# Shaping a minibinder against a magnesium chelatase domain-containing protein

Our target was a magnesium chelatase domain-containing protein from Eubacteriales, and the sequence we worked with may be just one domain of it.

Target sequence: MFSKSYCAAILGIEGVPVQVEADVSDGLPCFDMVGFLASEVKEAKERVRIALKNSEFRLPPKRITINLSPADIRKEGTAFDFPIAIAILAASGYVPQENINDCMLIGELSLNGHLQRVNGVLPMTYAAAKHGFKRCLVPMDNVKEGAVVTGIEVIGIQTLHEAVEYL

The binder was a 76-residue minibinder.

Starting design: RRRRRKMSAEDAVEVLRLVALVNRSKGLSRREKVRAVKTLIKMIQAVENNEASRVVEKIIERRYGDDVRDVLRRRR

Co-folded model of the target and the binder:
Amino acid sequence: MFSKSYCAAILGIEGVPVQVEADVSDGLPCFDMVGFLASEVKEAKERVRIALKNSEFRLPPKRITINLSPADIRKEGTAFDFPIAIAILAASGYVPQENINDCMLIGELSLNGHLQRVNGVLPMTYAAAKHGFKRCLVPMDNVKEGAVVTGIEVIGIQTLHEAVEYL
Amino acid sequence: RRRRRKMSAEDAVEVLRLVALVNRSKGLSRREKVRAVKTLIKMIQAVENNEASRVVEKIIERRYGDDVRDVLRRRR
Repeated sequence: MFSKSYCAAILGIEGVPVQVEADVSDGLPCFDMVGFLASEVKEAKERVRIALKNSEFRLPPKRITINLSPADIRKEGTAFDFPIAIAILAASGYVPQENINDCMLIGELSLNGHLQRVNGVLPMTYAAAKHGFKRCLVPMDNVKEGAVVTGIEVIGIQTLHEAVEYL
Repeated sequence: RRRRRKMSAEDAVEVLRLVALVNRSKGLSRREKVRAVKTLIKMIQAVENNEASRVVEKIIERRYGDDVRDVLRRRR
């Protein structure tokens, strides 16, 4: 199954949307991530894997491939944990794809599946509004920062399970 | 096509618009405003310094003073 979710990268003084593609297929179980990724983004796969397990989402033994595009933008920071997890859940049938097409998803995941505060929510939310996203889901600890931006609905999320119920 | 090596006049207007949104927020505490503005300063410092970036930083420093001086001291 194939899915897409969205986040943003900060490129200098500009926020730029990043598409997170997930493919969950049969084959030798693995979890691979590709794109122009800083070390801390590559580390997201372990946080996401454990957060999904501890939020009572059991990933069957599948081949998981994650692509962050555009390929020519370096992705940094920890905000990609949340959109990666949601993309995997969408590709696994837990989240309807149509419910995330217009959402930007921002957040780091703890091993318990809680969304943690991240830097840059203000410029990322601004980029979401500017690029026509209707909703921006952010860690609850960042919701006030995101809500400063007009023209987009900003929703504070505490846990991965809460996010799935909302979506 | 990622060409953000220097701050354009349009970039400066956008950053100042974000600063104004933070300043006018009724929901953010002073400390939360400072945290948000520090993120904007770090973004400004990630691009090549020019007249526009210096003007934006000066405007921010005037409003926030000592609260943001630690990030401004790292100089570009």

The site on the target had a nonpolar stretch formed by I10, G12 and I13, the helical residues L122, P123 and Y126, and V148 and V149. Among and around these lay N119, G120 and the charged residues E14, R117, D141, K144 and E145. The binder met this surface with two helices and their neighbouring loops. Both chains had an E14, so I will say which one I mean.

Every structure and every effect on binding here came from computation, with no experiment behind it. Each variant was built from, and compared with, the best design up to that point, which I will call the parent sequence.

## D11E

The way I see it, D11E was a predicted loss for binding. The binder's D11, in the first helix, lay against the target's I13. Glutamate kept that contact, but its extra carbon brought a negative charge close to the target's E14. Repulsion between the two acids was a plausible cause, and the aspartate stayed.

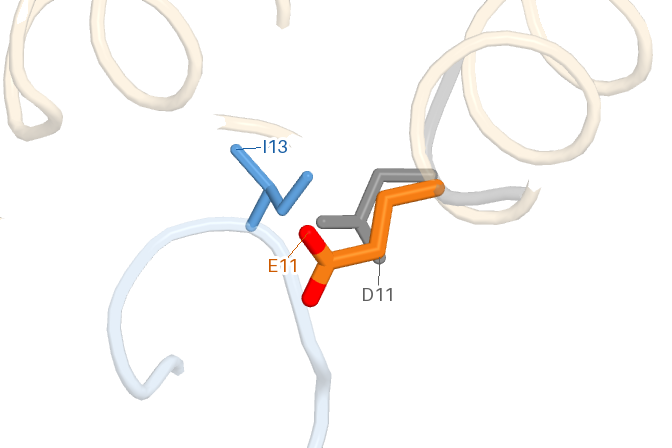
The D11E substitution is shown beside the target's I13, with the old side chain in gray, the new one in orange and the target in blue. Each close-up shows one of several predicted models, with close polar atoms joined by dashes; the text counts only contacts that most of the models share.

## L21K and V47F

Against the target, the variant with L21K and V47F was predicted to perform far worse than the parent sequence. The binder's L21, in the first helix, had rested on the target's V148, and V47, in a loop, had covered the target's G12 and I13. With both replaced, the complex could not be modelled with confidence, so I have no new contacts to describe. A charge against a nonpolar surface could have been costly, as could a large ring in a valine's space, but this pair could not separate the two. Both were dropped.

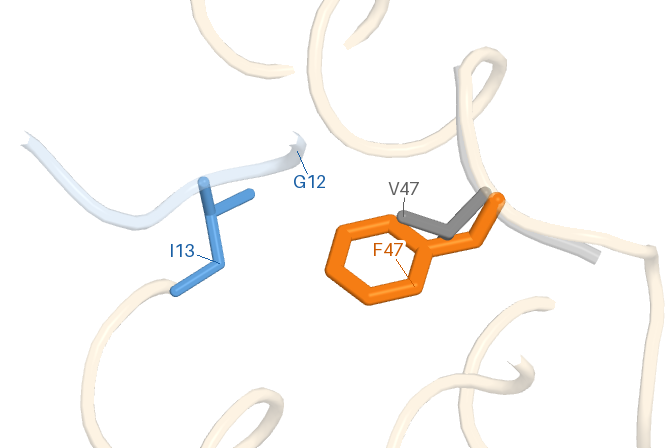
The V47F substitution is shown with the target's G12 and I13.

## V15M

The V15M form of the binder was predicted to grip the target more tightly. Valine at this position in the first helix had only grazed the target's I13, whereas methionine settled against it. The binder's M43 also gained a contact with the target's E14. I infer that the longer, flexible side chain closed a gap that valine could not span, burying more nonpolar surface. V15M became part of the parent sequence.

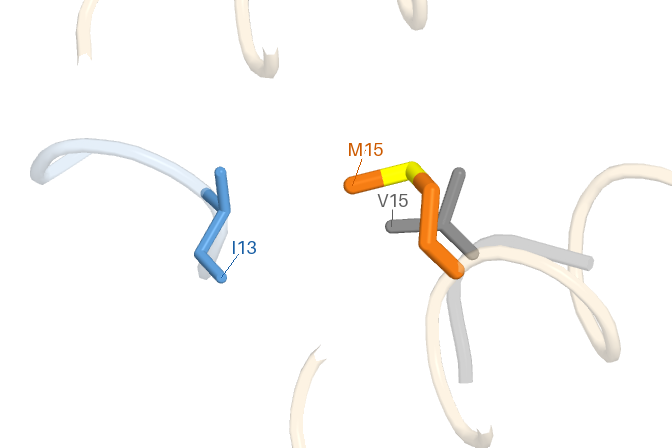
The V15M substitution is shown with the target's I13.

## L18F

Judged against the parent sequence, L18F conferred diminished binding in the prediction. Leucine here, in the first helix, touched the target's L122 and Y126, and so did phenylalanine. But look at the binder's second helix: T39 lost its contact with the target's P123, L40 with L122, and M43 with E14. The rigid ring may have held that helix slightly away from the surface. Leucine was retained.

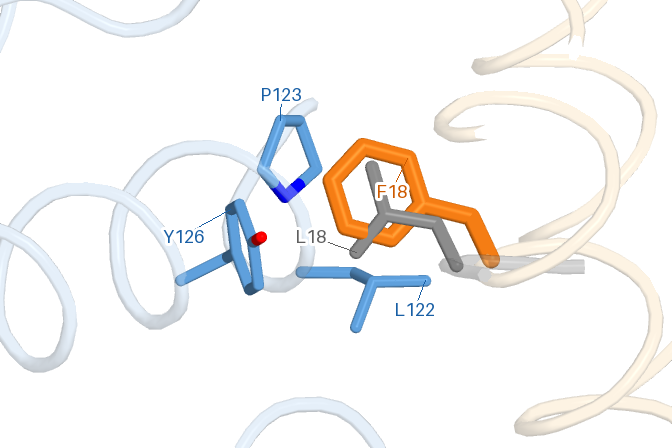
The L18F substitution is shown with the target's L122, P123 and Y126.

## L28M

The L28M variant was a stronger predicted binder than the parent sequence. In the loop between the helices, leucine had lain against the target's K144 and V148; methionine lay against K144 and E145. Those charged residues have hydrocarbon stems, which a flexible methionine may have followed more closely. That is only a partial explanation, because the binder's T39, L40 and V47 lost contacts with the target's P123, L122 and G12, respectively. L28M was carried forward.

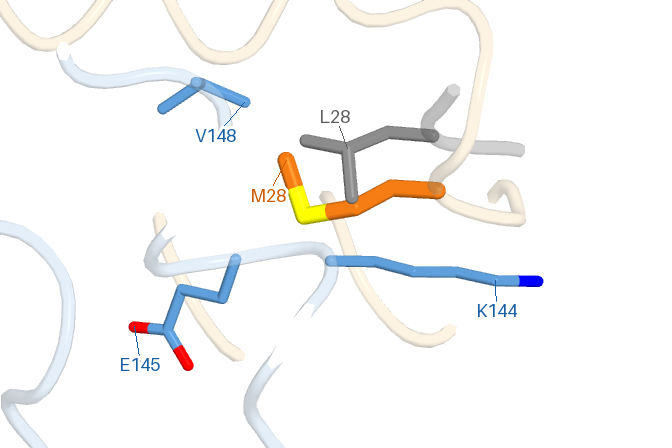
The L28M substitution is shown with the target's K144, E145 and V148.

## L18W and R35Q

As I read it, L18W with R35Q was a predicted loss for binding. Tryptophan kept leucine's contacts with the target's L122 and Y126 and added P123. In the second helix, R35 had leaned on the target's R117 despite their shared positive charge; glutamine removed that repulsion, along with most of the contact. Elsewhere, the binder's E14 came to rest on the target's Y126, and V47 regained G12.

So the added contacts did not explain the result. A bulky ring at position 18 would fit what we saw with phenylalanine, but losing the arginine could also have mattered. Neither substitution was kept.

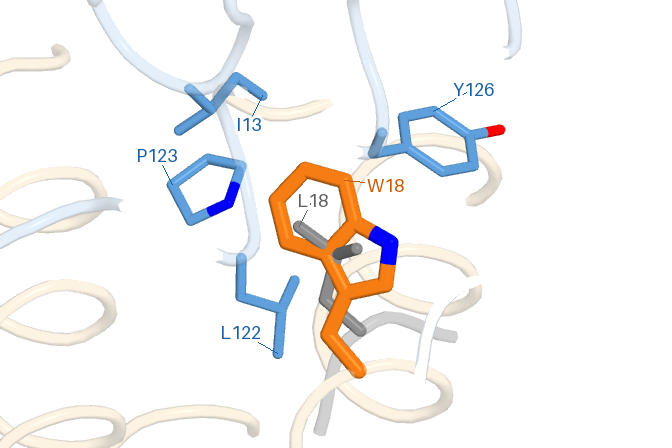
The L18W substitution is shown with the target's I13, L122, P123 and Y126.

## R17E

The R17E variant performed on par with the parent sequence in the prediction. Arginine, in the first helix, had only brushed the target's Y126, while glutamate lay against it and formed a hydrogen bond. Meanwhile the binder's E14 gave up its own hydrogen bond to Y126 and formed a salt bridge with the target's K130. The tyrosine had swapped partners, and the exchange apparently came out even. The parent sequence was unchanged.

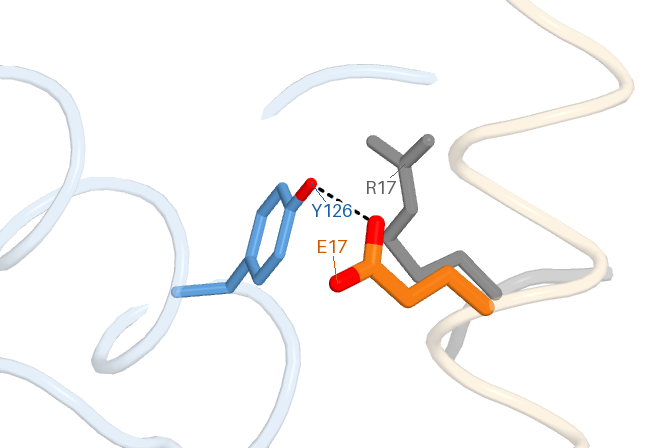
The R17E substitution is shown with the target's Y126.

## R5K

The R5K form was expected to grip the target about as tightly as the parent sequence. This arginine, in the binder's N-terminal loop, had only skimmed the target's I13, and lysine made no consistent contact. The charge was preserved and there was seemingly little to lose. Arginine stayed.

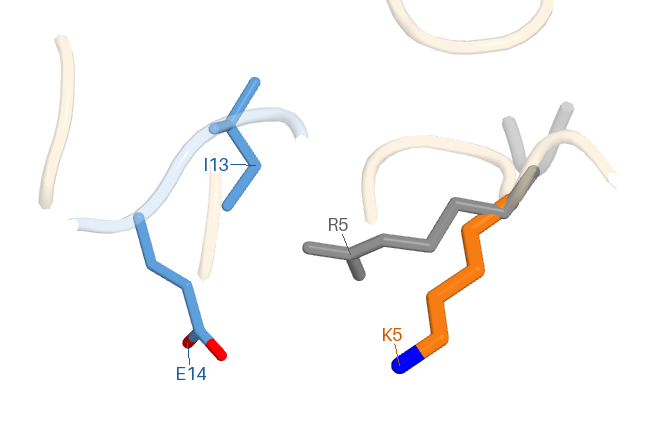
The R5K substitution is shown with the target's I13 and E14.

## R35K and L40Q

Judged against the parent sequence, R35K with L40Q conferred greatly diminished predicted binding. Both sat in the second helix. Lysine kept the positive charge near the target's R117 but lost arginine's close contact with it. L40 had lightly touched the target's L122 and P123, and glutamine pressed against L122, bringing a polar amide to a nonpolar surface.

The binder's E14 also traded its hydrogen bond to the target's Y126 for a salt bridge with K130, and V47 regained the target's G12. Uncompensated repulsion or a partly buried amide could each have done the damage. Both substitutions were discarded.

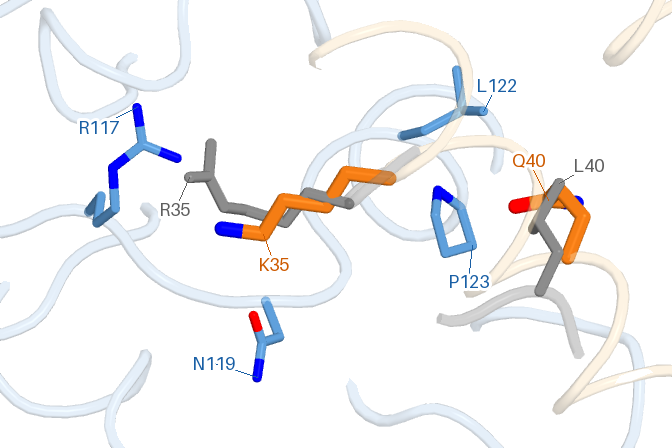
The R35K and L40Q substitutions are shown with the target's R117, N119, L122 and P123.

## S25N

The S25N variant was a much weaker predicted binder than the parent sequence. Serine, in the loop between the helices, had scarcely reached the target's V148, and asparagine made firm contact. The binder's L18 lost the target's L122, although T39 and L40 regained P123 and L122, and the binder's R4 formed a salt bridge with the target's E14. A larger polar group against valine may have been unfavorable, but the contacts did not account for so large a drop. Serine stayed.

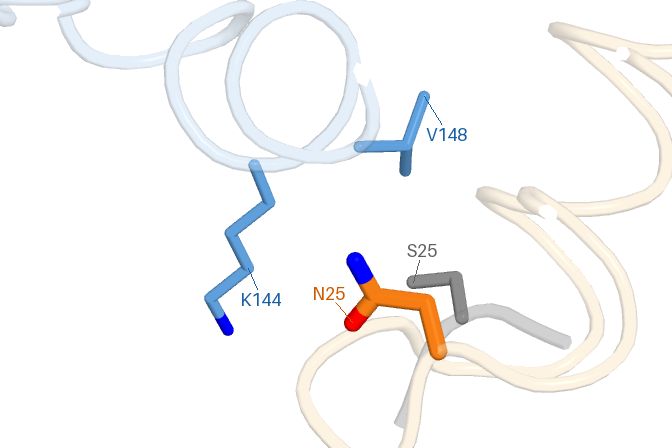
The S25N substitution is shown with the target's K144 and V148.

## D11Y

To my eye, D11Y was a large predicted loss for binding. Tyrosine kept aspartate's contact with the target's I13, and it also reached the target's E14 and hydrogen-bonded to it. That sounds attractive, and the contacts alone did not explain the loss. Since both glutamate and uncharged tyrosine fared worse than aspartate, I suspect that size mattered here, whatever charge contributed. D11 remained.

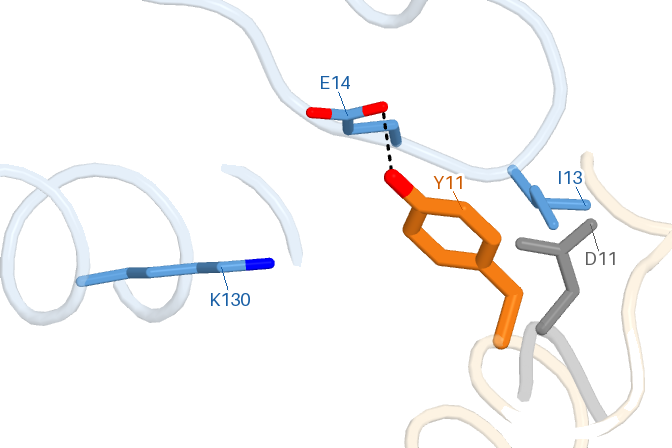
The D11Y substitution is shown with the target's I13, E14 and K130.

## L18M and T39V

Against the target, the variant with L18M and T39V was predicted to perform better than the parent sequence. Methionine held leucine's contacts with the target's L122 and Y126 and extended to P123. In the second helix, threonine had hovered near the target's N119, G120 and P123, while valine, with a methyl in place of the hydroxyl, rested on N119. The binder's R5 gained a salt bridge with the target's E14, the binder's E14 lay against Y126, and L40 met P123.

Tryptophan had reached P123 too, so reach alone was probably not the story. Methionine may have fitted without crowding, and valine may have been easier to bury than threonine. The credit belonged to the pair, and both entered the parent sequence.

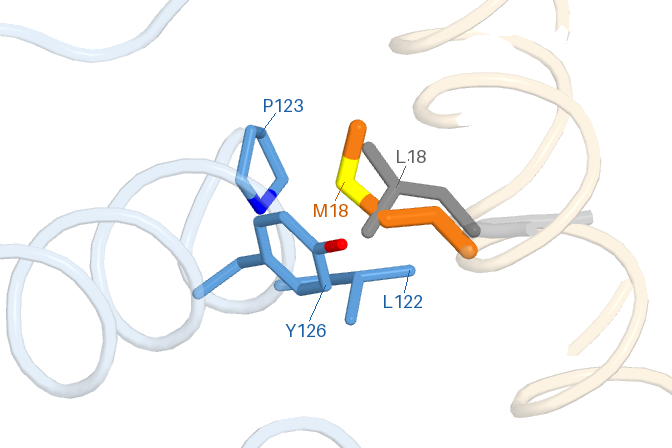
The L18M substitution is shown with the target's L122, P123 and Y126.

## L21M

The L21M form was modelled as gripping the target about as tightly as the parent sequence. Leucine by now touched the target's Y126 and V148, and methionine added V149. Presumably leucine already covered the useful surface, so it was kept.

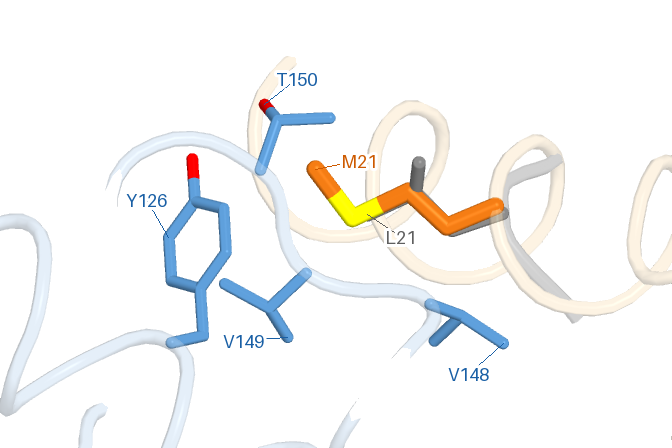
The L21M substitution is shown with the target's Y126, V148, V149 and T150.

## R17E and A36T

Judged against the parent sequence, R17E with A36T conferred essentially no change in predicted binding. R17 now lay against the target's Y126, and glutamate added a hydrogen bond to it. Once again the binder's E14 lost its hydrogen bond to Y126 and paired with the target's K130, and this time L21 lost contact with Y126. In the second helix, threonine kept alanine's contact with the target's E145 and added L122. Gains and losses seemed to balance, and neither substitution was adopted.

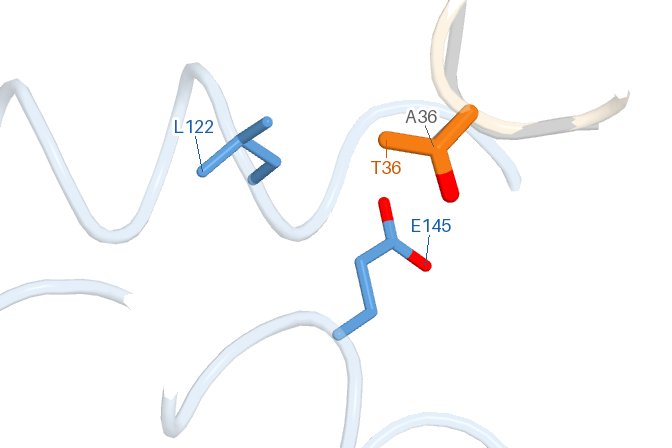
The A36T substitution is shown with the target's L122 and E145.

## E14F

The E14F variant was a weaker predicted binder than the parent sequence. The binder's glutamate, in the first helix, had both rested on the target's Y126 and hydrogen-bonded to it. Phenylalanine touched Y126 and I13 but could not make that bond. The binder's R5 also lost its salt bridge with the target's E14, while M7 lost the target's I13 and M18 lost P123. Unlike in the R17E variants, no new polar interaction made up for the missing bond, which may explain the decline. Glutamate stayed.

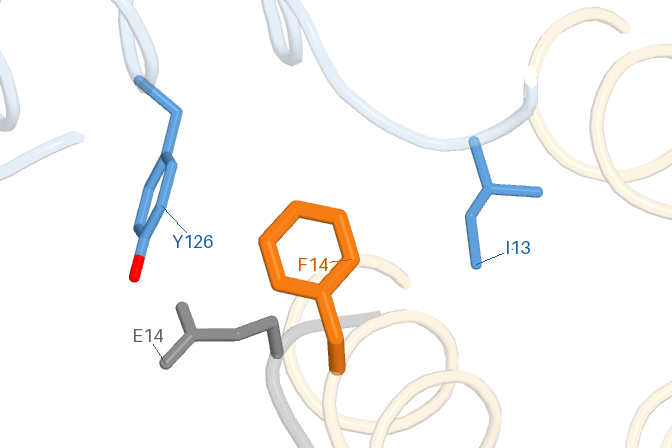
The E14F substitution is shown with the target's I13 and Y126.

## L21M and A36T

The way I see it, L21M with A36T was a non-event for predicted binding. Methionine again added the target's V149 to Y126 and V148, and threonine again added L122 to E145, while the binder's M43 lost the target's E14. Both positions seemed to tolerate these side chains without profiting from them, and the parent sequence stood.

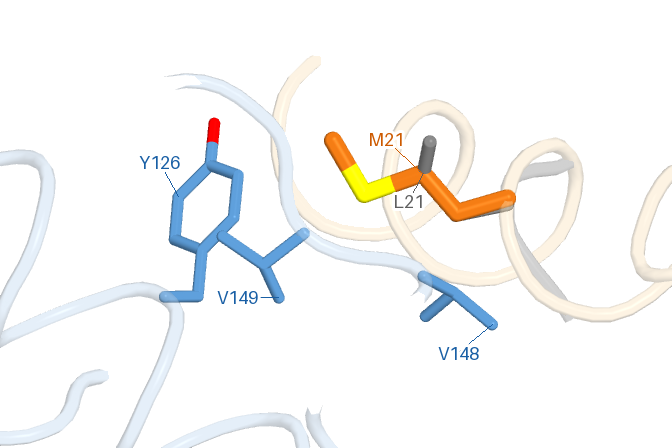
The L21M substitution is shown with the target's Y126, V148 and V149.

## What this target wanted

The best design carried V15M, L18M, L28M and T39V. Its predicted binding was far better than that of the starting design, and its interface was modelled with confidence.

Final design: RRRRRKMSAEDAVEMLRMVALVNRSKGMSRREKVRAVKVLIKMIQAVENNEASRVVEKIIERRYGDDVRDVLRRRR

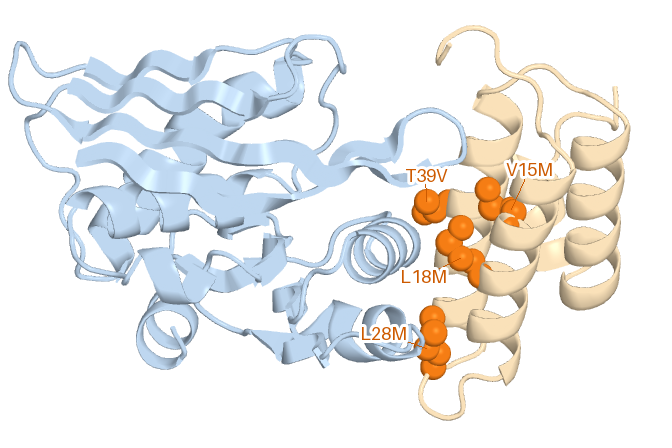
The whole final complex is shown with the target in pale blue, the binder in pale orange and the side chains that differ from the start as orange spheres.

The predictions favored flexible, nonpolar side chains across this site. The binder's M7, M15, M43 and V47 gathered around the target's I13. M18 spanned the target's L122, P123 and Y126, with V39 on N119, L40 on P123 and L21 on Y126 and V148. In the loop, M28 lay along the target's K144 and E145, beside a backbone hydrogen bond from the binder's G27 to K144. Methionine was favored on its own at positions 15 and 28, and at 18 in company with V39, but offered nothing extra at 21.

Among the polar positions, the predictions favored a short aspartate at 11, a small serine at 25 and a glutamate at 14 that could hydrogen-bond to the target's Y126. The binder's R35 stayed despite facing the target's R117, though it was never replaced on its own.

The calculations argued against larger side chains at 11 and 25 and against aromatic rings at 14 and 18. More tentatively, since these came in pairs, they argued against lysine at 21, glutamine at 40 and phenylalanine at 47. Above all, they favored side chains that fitted the available space, because an added contact by itself was no promise of better predicted binding.